Student: The target is a bacterial mRNA interferase: MFKRGGIYSVNLAVEGEGAKEPCPCLVVSNNISNEFSPVVTIVPLSFSNMEKIYEFETFLPAPNNGLGKDAKISSHIIITIDKTKVVGERLGFLTKGLMEKVDKSLKFQLGL

The starting nanobody, numbered sequentially along its chain, is: EVQLLESGGGEVQPGGSLRLSCAASGFTIGNYFLSWYRQAPGKQREWVSVIYGGVSILYAESVKGRFTISRDNAKNTLYLQMSSLRAEDTAVYYCAKRELDGVVAADYWGQGTLVTVKP

Modelled complex:
């Protein structure tokens, strides 16, 4: 079952190619949708330009993120995908405090 | 300079086993996400397995339960232990260093090593 704040590995399709390599992503859709919808809404993780954290980004420290590496959460890249695109088990969870920061970044990106 | 050198490929009978190695230089493998891919003749390159910083391991469904990815940080080497090999596993196998920036992953590739499973 998918949970908001969970980090999952997702097979993001490349146009015209058969590439199925999964990428780490954060689930940001609400838990009602996560339980009952065939789709989930995600934002990807980034591992570059770690010296700058923009308003649409949230720093995600390595401990307990399932990746063993500091990351940024790219709340400006919002994607809804079919749940069948998720590969493997949940990698980790964000703390409540980190999800609150992600919420602010999502609102900023979406003009809310 | 980042370099990845695969070895251990060869011919094997169905049901057999092989262990592939990927010797890395120019970076420390424990700091990066490392993947195996394969490409059969006339087919698109496909993802096989990934190890995320030594914490999480994922496999493509077609190889799950038969292949095991691992690494040896002291030797700076990534491995793919392949078991219960089938004809459809015949491919050139590539090691890749992943930079997970946005939605696109692999930045560096090895030269590949050929695995042939005889029918």
């Amino acid at each position: 079952m998918f949970k908001r704040g969970g980090i999952y590995s997702v097979n993001l399709a490349v146009e015209g190619e058969g590439a199925k390599e999964p990428c780490p992503c954060l689930v940001v859709s609400n838990n009602i949708s996560n339980e009952f919808s065939p789709v989930v809404t995600i934002v990807p993780l980034s591992f570059s330009n770690m010296e700058k954290i923009y308003e649409f980004e949230t720093f995600l420290p390595a401990p307990n993120n399932g990746l063993g590496k500091d990351a940024k959460i790219s709340s400006h890249i919002i994607i809804t995908i079919d749940k069948t695109k998720v590969v493997g088990e949940r990698l980790g969870f964000l703390t409540k405090g980190l999800m609150e920061k992600v919420d602010k970044s999502l609102k900023f990106q979406l003009g809310l | 300079e980042v370099q990845l050198l695969e070895s251990g490929g060869g011919e094997v009978q169905p049901g057999g086993s092989l262990r592939l190695s990927c010797a890395a230089s120019g970076f420390t493998i424990g700091n990066y996400f490392l993947s195996w891919y394969r490409q059969a003749p006339g087919k698109q390159r496909e993802w096989v397995s990934v190890i995320y910083g030594g914490v999480s391991i994922l496999y493509a469904e077609s190889v799950k339960g038969r292949f095991t990815i691992s690494r040896d940080n002291a030797k700076n080497t990534l491995y793919l232990q392949m078991s219960s090999l089938r004809a459809e596993d015949t491919a050139v196998y590539y090691c890749a260093k992943r930079e997970l920036d946005g939605v696109v992953a692999a930045d560096y590739w090895g030269q590949g090593t050929l695995v042939t499973v005889k029918p």

All the structures and binding outcomes here are computer predictions, not measurements.

Is the nanobody substitution Y59P likely to harm binding?

Tutor: Yes, it is predicted to be harmful. Tyr59 in CDR2 only grazes the target's Val87, yet with proline the model finds no reliable binding pose. So small a contact hardly explains that; proline may distort the backbone supporting the loop.

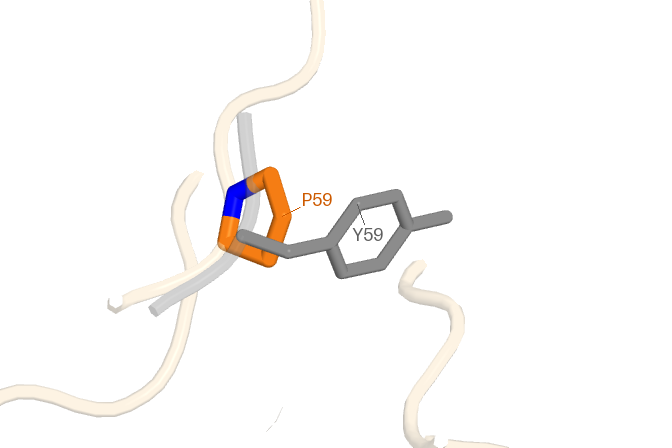
Y59P, with the old side chain gray and the new one orange; target residues, blue in other close-ups, are too distant to appear. In every panel, a dashed line is a polar contact in that particular model; some don't hold up in repeat predictions, and the text doesn't count them.

Student: What is the effect of V55G/R98W?

Tutor: Negative, by prediction. In the baseline, the best design so far, Val55 in CDR2 rests against the target's Gly66 and Leu67, while Arg98 in CDR3 forms a salt bridge with its Glu21. The candidate has no dependable pose. Tryptophan cannot replace that charge pairing, a plausible cause, though the two substitutions are not separated.

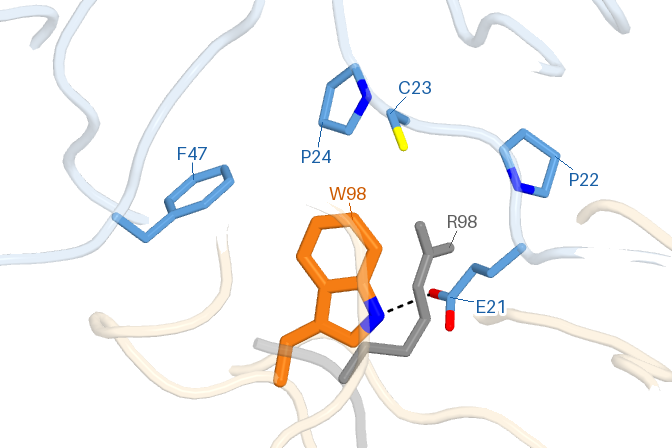
R98W beside target residues Glu21, Pro22, Pro24 and Phe47.

Student: Does L58V/R98W/V103I strengthen or weaken the complex?

Tutor: It weakens the modelled complex, leaving the pose uncertain. Binder Leu58 lightly touches the target around Ser9 and Val87, and binder Val103 sits against target Leu12 and Pro44. Both changes are conservative, so suspicion falls again on losing the Arg98 salt bridge.

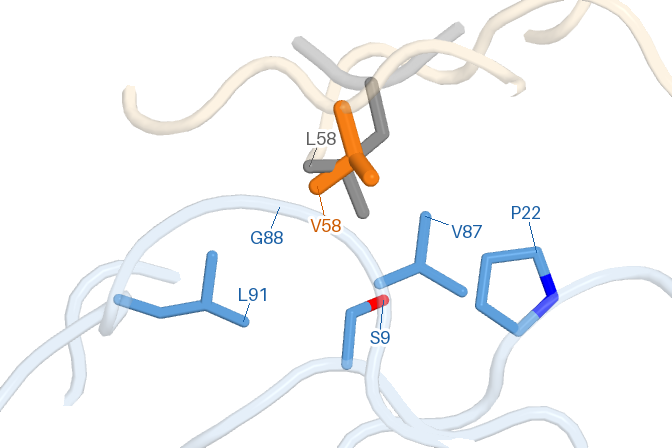
L58V with target residues Ser9, Pro22, Val87 and Leu91.

Student: Is Y52S/A105V likely to hurt?

Tutor: Yes, weaker binding is expected, and no convincing pose emerges. Tyr52 in CDR2 hydrogen-bonds to the target's Ser9 and lies against its Leu67 and Leu91, whereas binder Ala105 has no lasting contact. Serine keeps a hydroxyl but lacks the ring's reach and hydrophobic surface, which may be the greater cost.

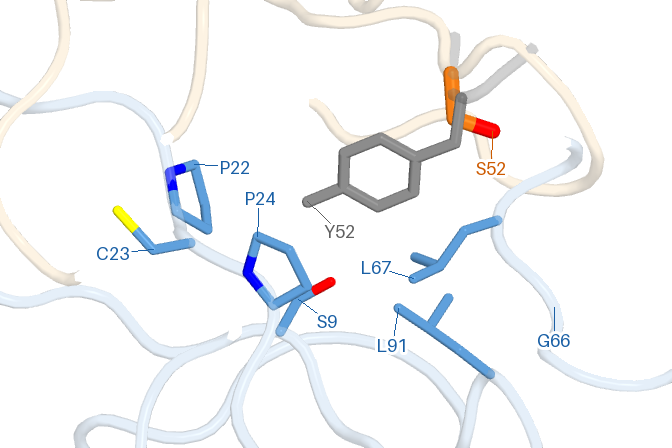
Y52S near target residues Ser9, Leu67 and Leu91.

Student: What effect does F33Y/G53S/S56N have?

Tutor: A negative one in the prediction. Phe33 in CDR1 nestles against target Phe47, Leu67 and Lys69. In CDR2, Gly53 brushes that same leucine and Ser56 hydrogen-bonds to the backbone of target Gly66. Extra polar bulk may fit poorly here, but without a trustworthy pose, no single substitution can be blamed.

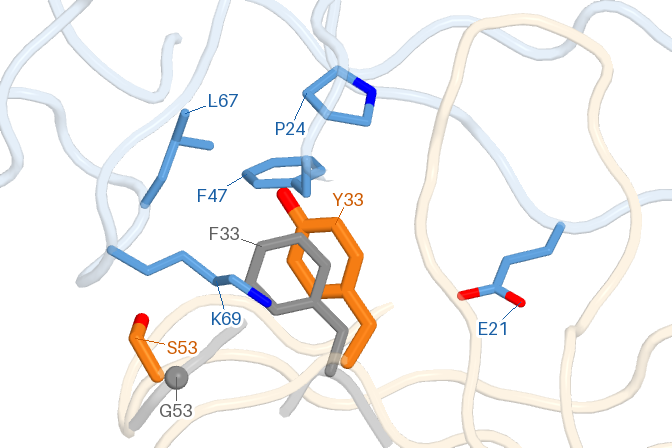
F33Y/G53S with target residues Phe47, Leu67 and Lys69.

Student: Does D101W make the complex stronger or weaker?

Tutor: Weaker, as computed, with no settled pose. Asp101 in CDR3 hydrogen-bonds to the target's Ser46 and Ser48. A compact carboxylate suits those serines, and a bulky indole presumably cannot take over its role.

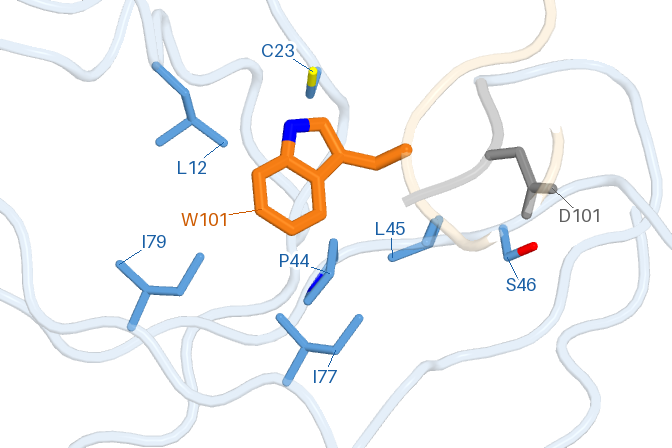
D101W among target residues Pro44, Leu45, Ser46 and Ile77.

Student: Is D107N likely to be harmful?

Tutor: No, it is predicted to help, and it becomes the baseline. Asp107 in CDR3 has no stable contact, while Asn107 just reaches target Glu17. Binder Val103 and Ala105 gain backbone hydrogen bonds with target Glu15, although framework Gln44 loses its bond to target Gly18. Removing a negative charge may let CDR3 settle alongside this acidic loop.

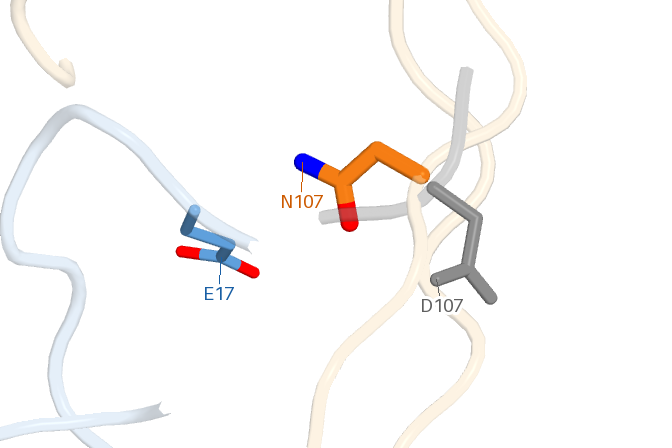
D107N next to target Glu17.

Student: What does L100D do to binding?

Tutor: Negative is the prediction. Leu100 in CDR3 lies against target Cys23, Pro24 and Phe47 and shares a backbone hydrogen bond with that phenylalanine. Aspartate holds none of these contacts, and the new bonds to target Glu15 disappear too. This hydrophobic patch seems a poor home for a charge.

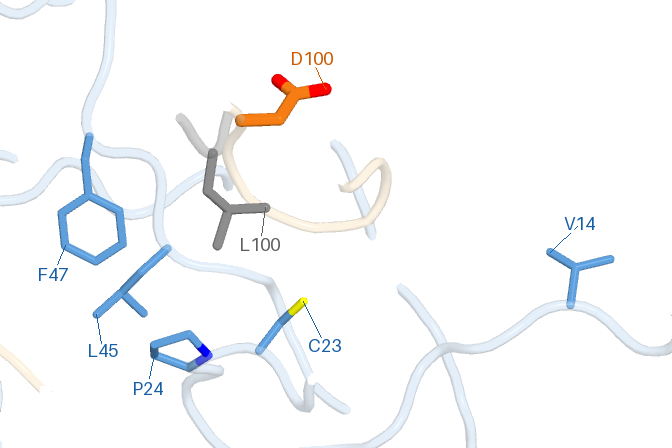
L100D with target residues Cys23, Pro24 and Phe47.

Student: Does V103I strengthen or weaken the complex?

Tutor: It does neither in the model, so the baseline keeps valine. Either residue makes the backbone hydrogen bond with target Glu15, an interaction that need not depend on an extra side-chain carbon.

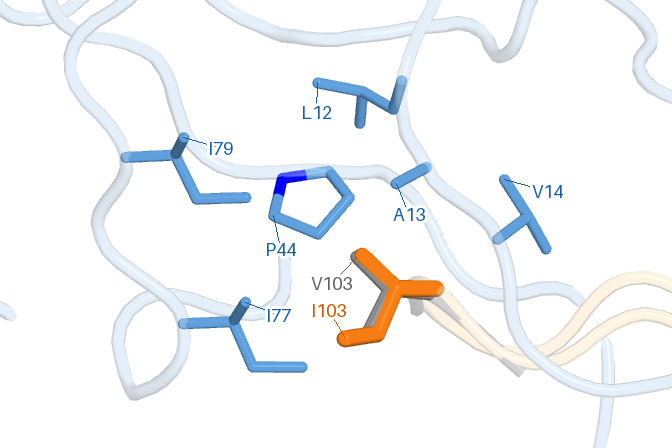
V103I near target residues Leu12, Val14, Pro44 and Ile79.

Student: Would S35Y/G102T/V104Q harm binding?

Tutor: Yes, the predicted harm is large, and no credible pose remains. Binder Ser35 hydrogen-bonds to target Glu21, the backbone of binder Gly102 bonds to target Ser46, and binder Val104 skims target Val14 and Glu15. Every replacement is bigger, so crowding is plausible, but its source is unresolved.

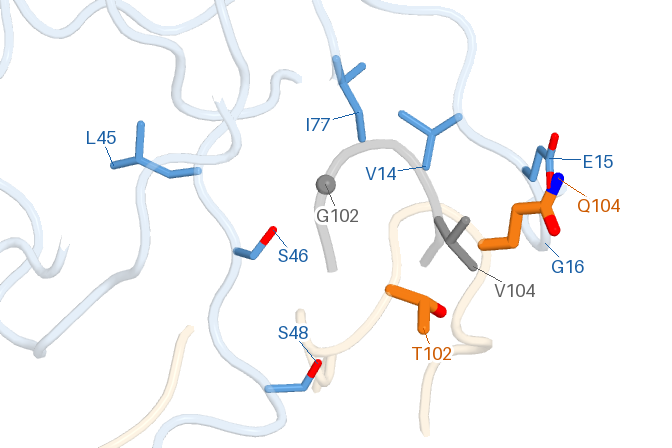
G102T/V104Q, with the variant laid onto the earlier design's pose, near target Val14, Glu15, Leu45 and Ser46.

Student: What is the effect of G53V/L58V/V103I?

Tutor: Positive, according to the model, and all three join the baseline. Binder Gly53 only brushes the target, but Val53 makes a backbone hydrogen bond with its Leu67 and leans on its Gly68 and Lys69. Val58 sits more closely on target Ser9 and Val87 than leucine does. Ile103 contacts target Leu12 and Pro44 in place of the Glu15 bond. Meanwhile, target Glu21 gains a hydrogen bond from binder Asn107 and loses contacts with binder Ser35 and Val50.

Since V103I alone is neutral, the CDR2 changes may supply the gain, though the three could act together.

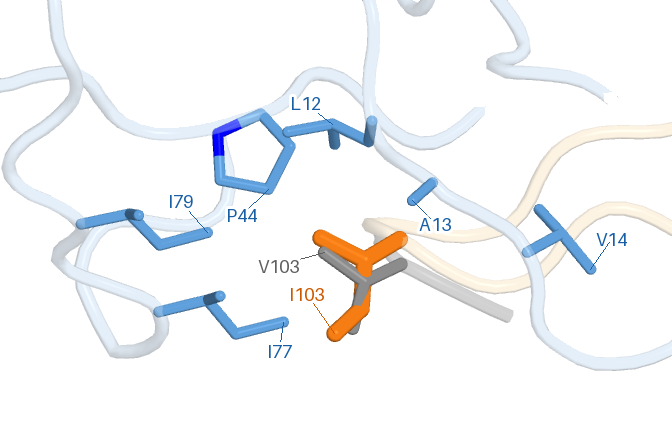
V103I with target residues Leu12, Pro44, Ile77 and Ile79.

Student: On this baseline, does L100D strengthen or weaken the complex?

Tutor: It again weakens the predicted complex. Leucine's contacts with target Pro24 and Phe47 vanish, and aspartate finds no steady partner. Hydrogen bonds appear elsewhere, including from framework Gln44 and Trp47 to target Gly18 and Ala19 respectively, but apparently cannot compensate.

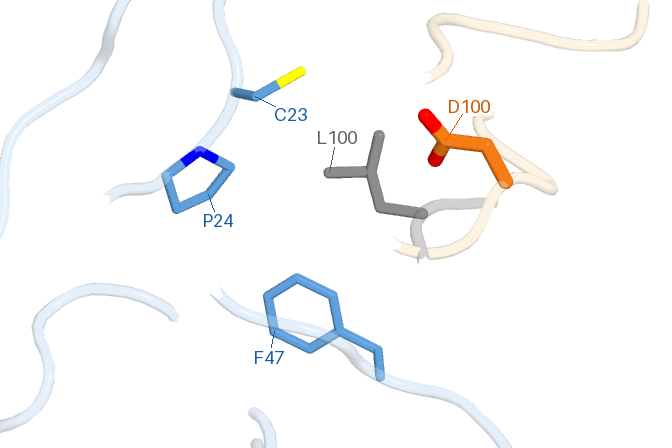
L100D facing target residues Cys23, Pro24 and Phe47.

Student: Is L100E/D101E likely to be detrimental?

Tutor: Yes, computed binding falls. Binder Glu100 still reaches target Phe47, perhaps through its longer carbon stem, but loses Pro24. Binder Glu101 only grazes target Ser48, giving up aspartate's hydrogen bonds to both serines. Either loss could matter, and keeping the charge at 101 does not preserve those bonds here.

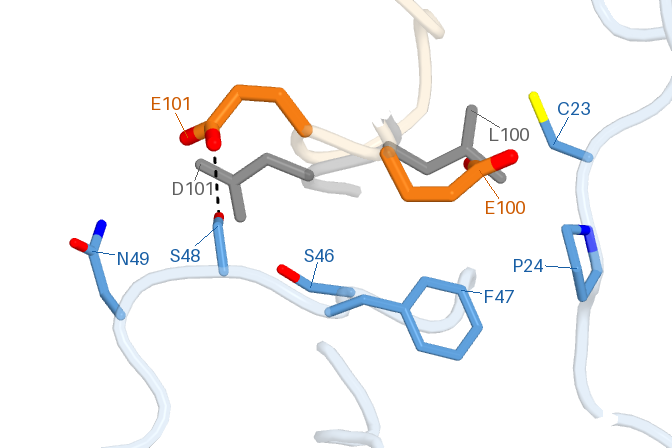
L100E/D101E with target residues Pro24, Ser46, Phe47 and Ser48.

Student: How would you sum up the effect of S56G/R98N?

Tutor: Negative, as modelled. Binder Gly56 still bonds to target Gly66, now through its backbone. Binder Arg98 offers a salt bridge to target Glu21 and a hydrogen bond to the backbone of target Pro22, whereas asparagine only hydrogen-bonds to the glutamate. Lost charge and reach seem the likelier cause, though neither substitution is isolated.

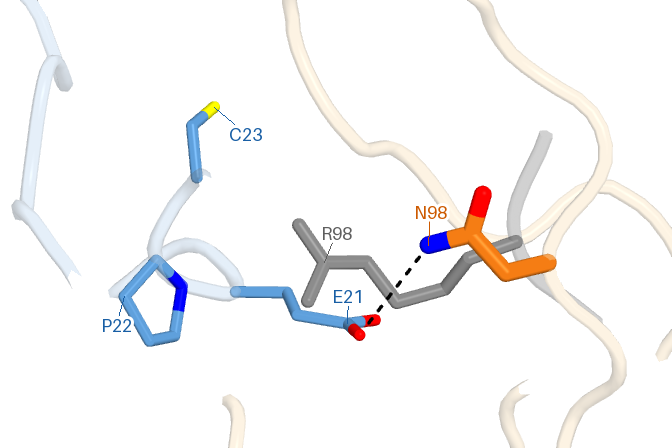
R98N beside target residues Glu21, Pro22 and Cys23.

Student: Does F33P/G102D tighten or loosen binding?

Tutor: It is predicted to loosen it greatly, with no reliable pose. Proline removes the binder ring that meets target Phe47, Leu67 and Lys69. Binder Gly102 lies close to target Pro44, Leu45, Ser46, Ser74 and Ile77, where aspartate would add bulk and charge. Either change could be responsible.

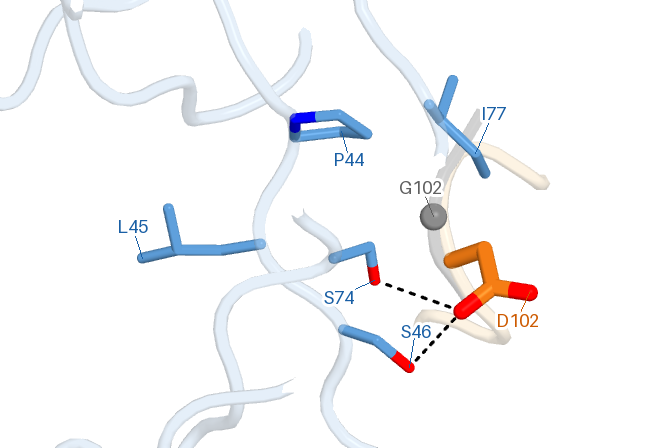
G102D among target residues Pro44, Leu45, Ser46, Ser74 and Ile77.

Student: Is F33R/R98F likely to do harm?

Tutor: Yes, severe harm is expected, and the model cannot place the binder with confidence. The binder's aromatic contact with target Phe47 and Leu67 is exchanged for a charge, while its salt bridge to target Glu21 is exchanged for a ring. The composition is unchanged, but each group probably faces an unsuitable partner.

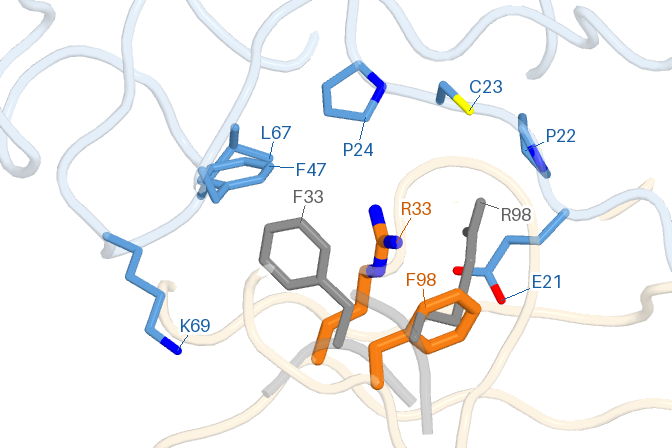
F33R/R98F with target residues Glu21, Pro22, Phe47, Leu67 and Lys69.

Student: And the effect of G102Y, briefly?

Tutor: Strongly negative in the prediction. Glycine's light contacts around target Pro44 to Ser46 give way to tyrosine's glancing ones with target Cys23 and Leu45. Binder Arg98 loses its bond to target Pro22, and binder Asn107 its bond to target Glu21, despite gains outside CDR3. This single substitution suggests that the loop must shift to accommodate a ring.

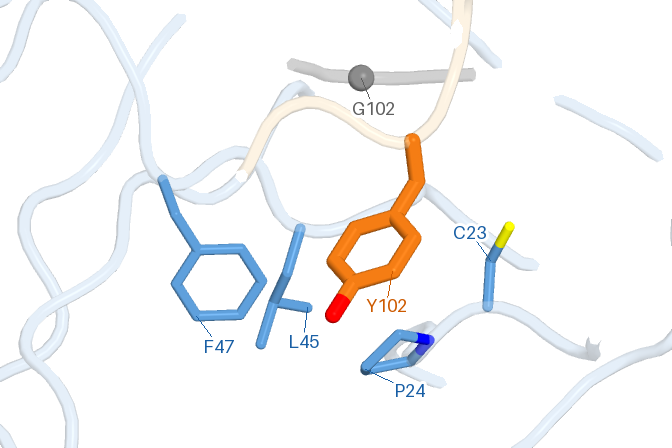
G102Y, with the old binder laid onto the new pose, near target Cys23, Pro24, Leu45 and Phe47.

Student: Does G54S/V55G strengthen or weaken the complex?

Tutor: It strengthens the modelled complex, and both substitutions enter the baseline. Binder Ser54 keeps glycine's backbone hydrogen bond with target Leu67, adds close contact with that leucine, and bonds to the backbone of target Gyl66's loop at Gly66. Binder position 55 has no persistent contact just before or after this change. Serine's new contacts may explain the gain, although glycine could also ease the CDR2 turn.

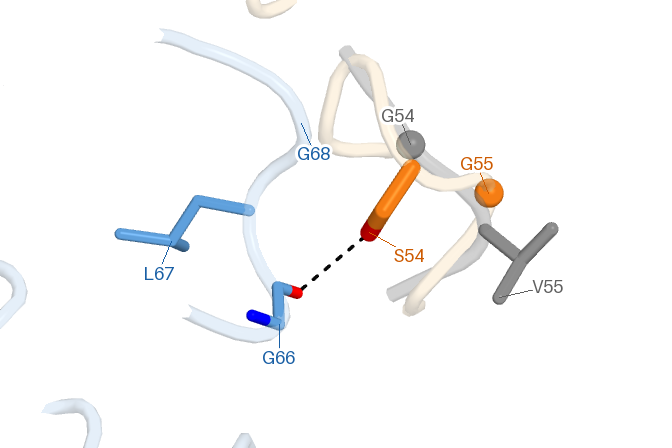
G54S/V55G alongside target residues Gly66, Leu67 and Gly68.

Student: Is Y32P likely to impair binding?

Tutor: Yes, the model expects it to. Tyr32 in CDR1 makes only faint contact with target Lys69, and proline has no steady contact, while binder Gly102 gains a backbone bond to target Ser46. These contacts do not explain the decline; proline might disturb the loop holding Phe33.

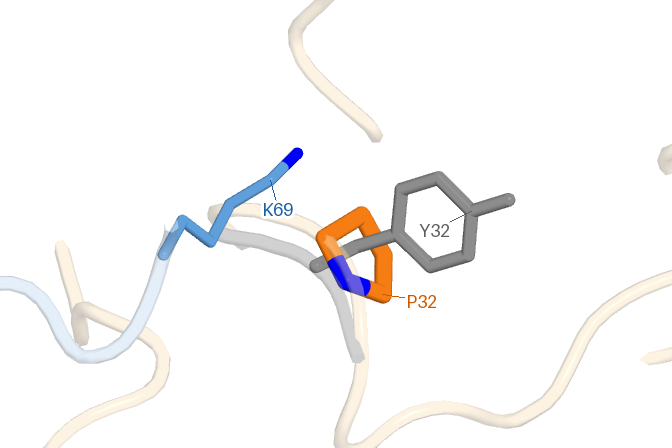
Y32P near target Lys69.

Student: Which design comes out best overall?

Tutor: The one carrying G53V/G54S/V55G/L58V/V103I/D107N, which has a confidently modelled interface and is predicted to bind far better than the starting nanobody.

Its sequence is: EVQLLESGGGEVQPGGSLRLSCAASGFTIGNYFLSWYRQAPGKQREWVSVIYVSGSIVYAESVKGRFTISRDNAKNTLYLQMSSLRAEDTAVYYCAKRELDGIVAANYWGQGTLVTVKP

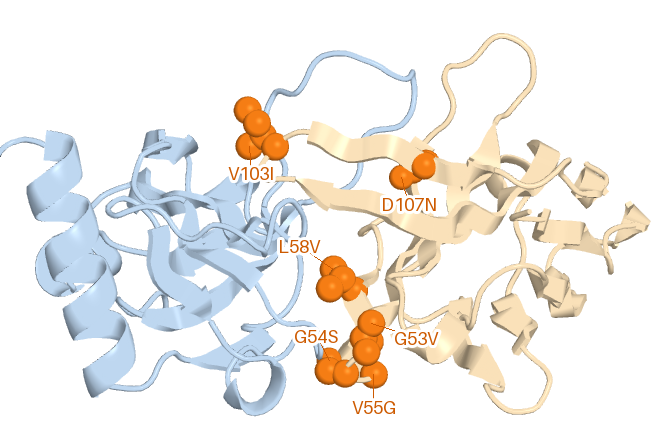
The whole final complex, with the target pale blue, the binder pale orange and side chains that differ from the start as orange spheres.

Student: What does this target want from a binder?

Tutor: The predictions favor a CDR3 with a long, positive Arg98 for target Glu21, a hydrophobic Leu100 for target Pro24 and Phe47, and a short acceptor, Asp101, for target Ser46 and Ser48. They also favor tiny Gly102, valine or isoleucine at 103 near target Leu12 and Pro44, and neutral Asn107 beside the acidic loop.

Around target Leu67, they favor keeping the binder's aromatic Phe33 and Tyr52, with compact Val53, Ser54 and Ser56 bonding to the target's backbone and glycine at 55. Binder Val58 covers target Val87. Framework Tyr37 and Trp47 both meet target Glu21, though no candidate tests them.

The predictions argue against acidic residues at binder position 100, bulk at 101 or 102, and proline at 32 or 59. Candidates replacing Phe33, Tyr52 or Arg98 also fare worse, although always alongside other substitutions.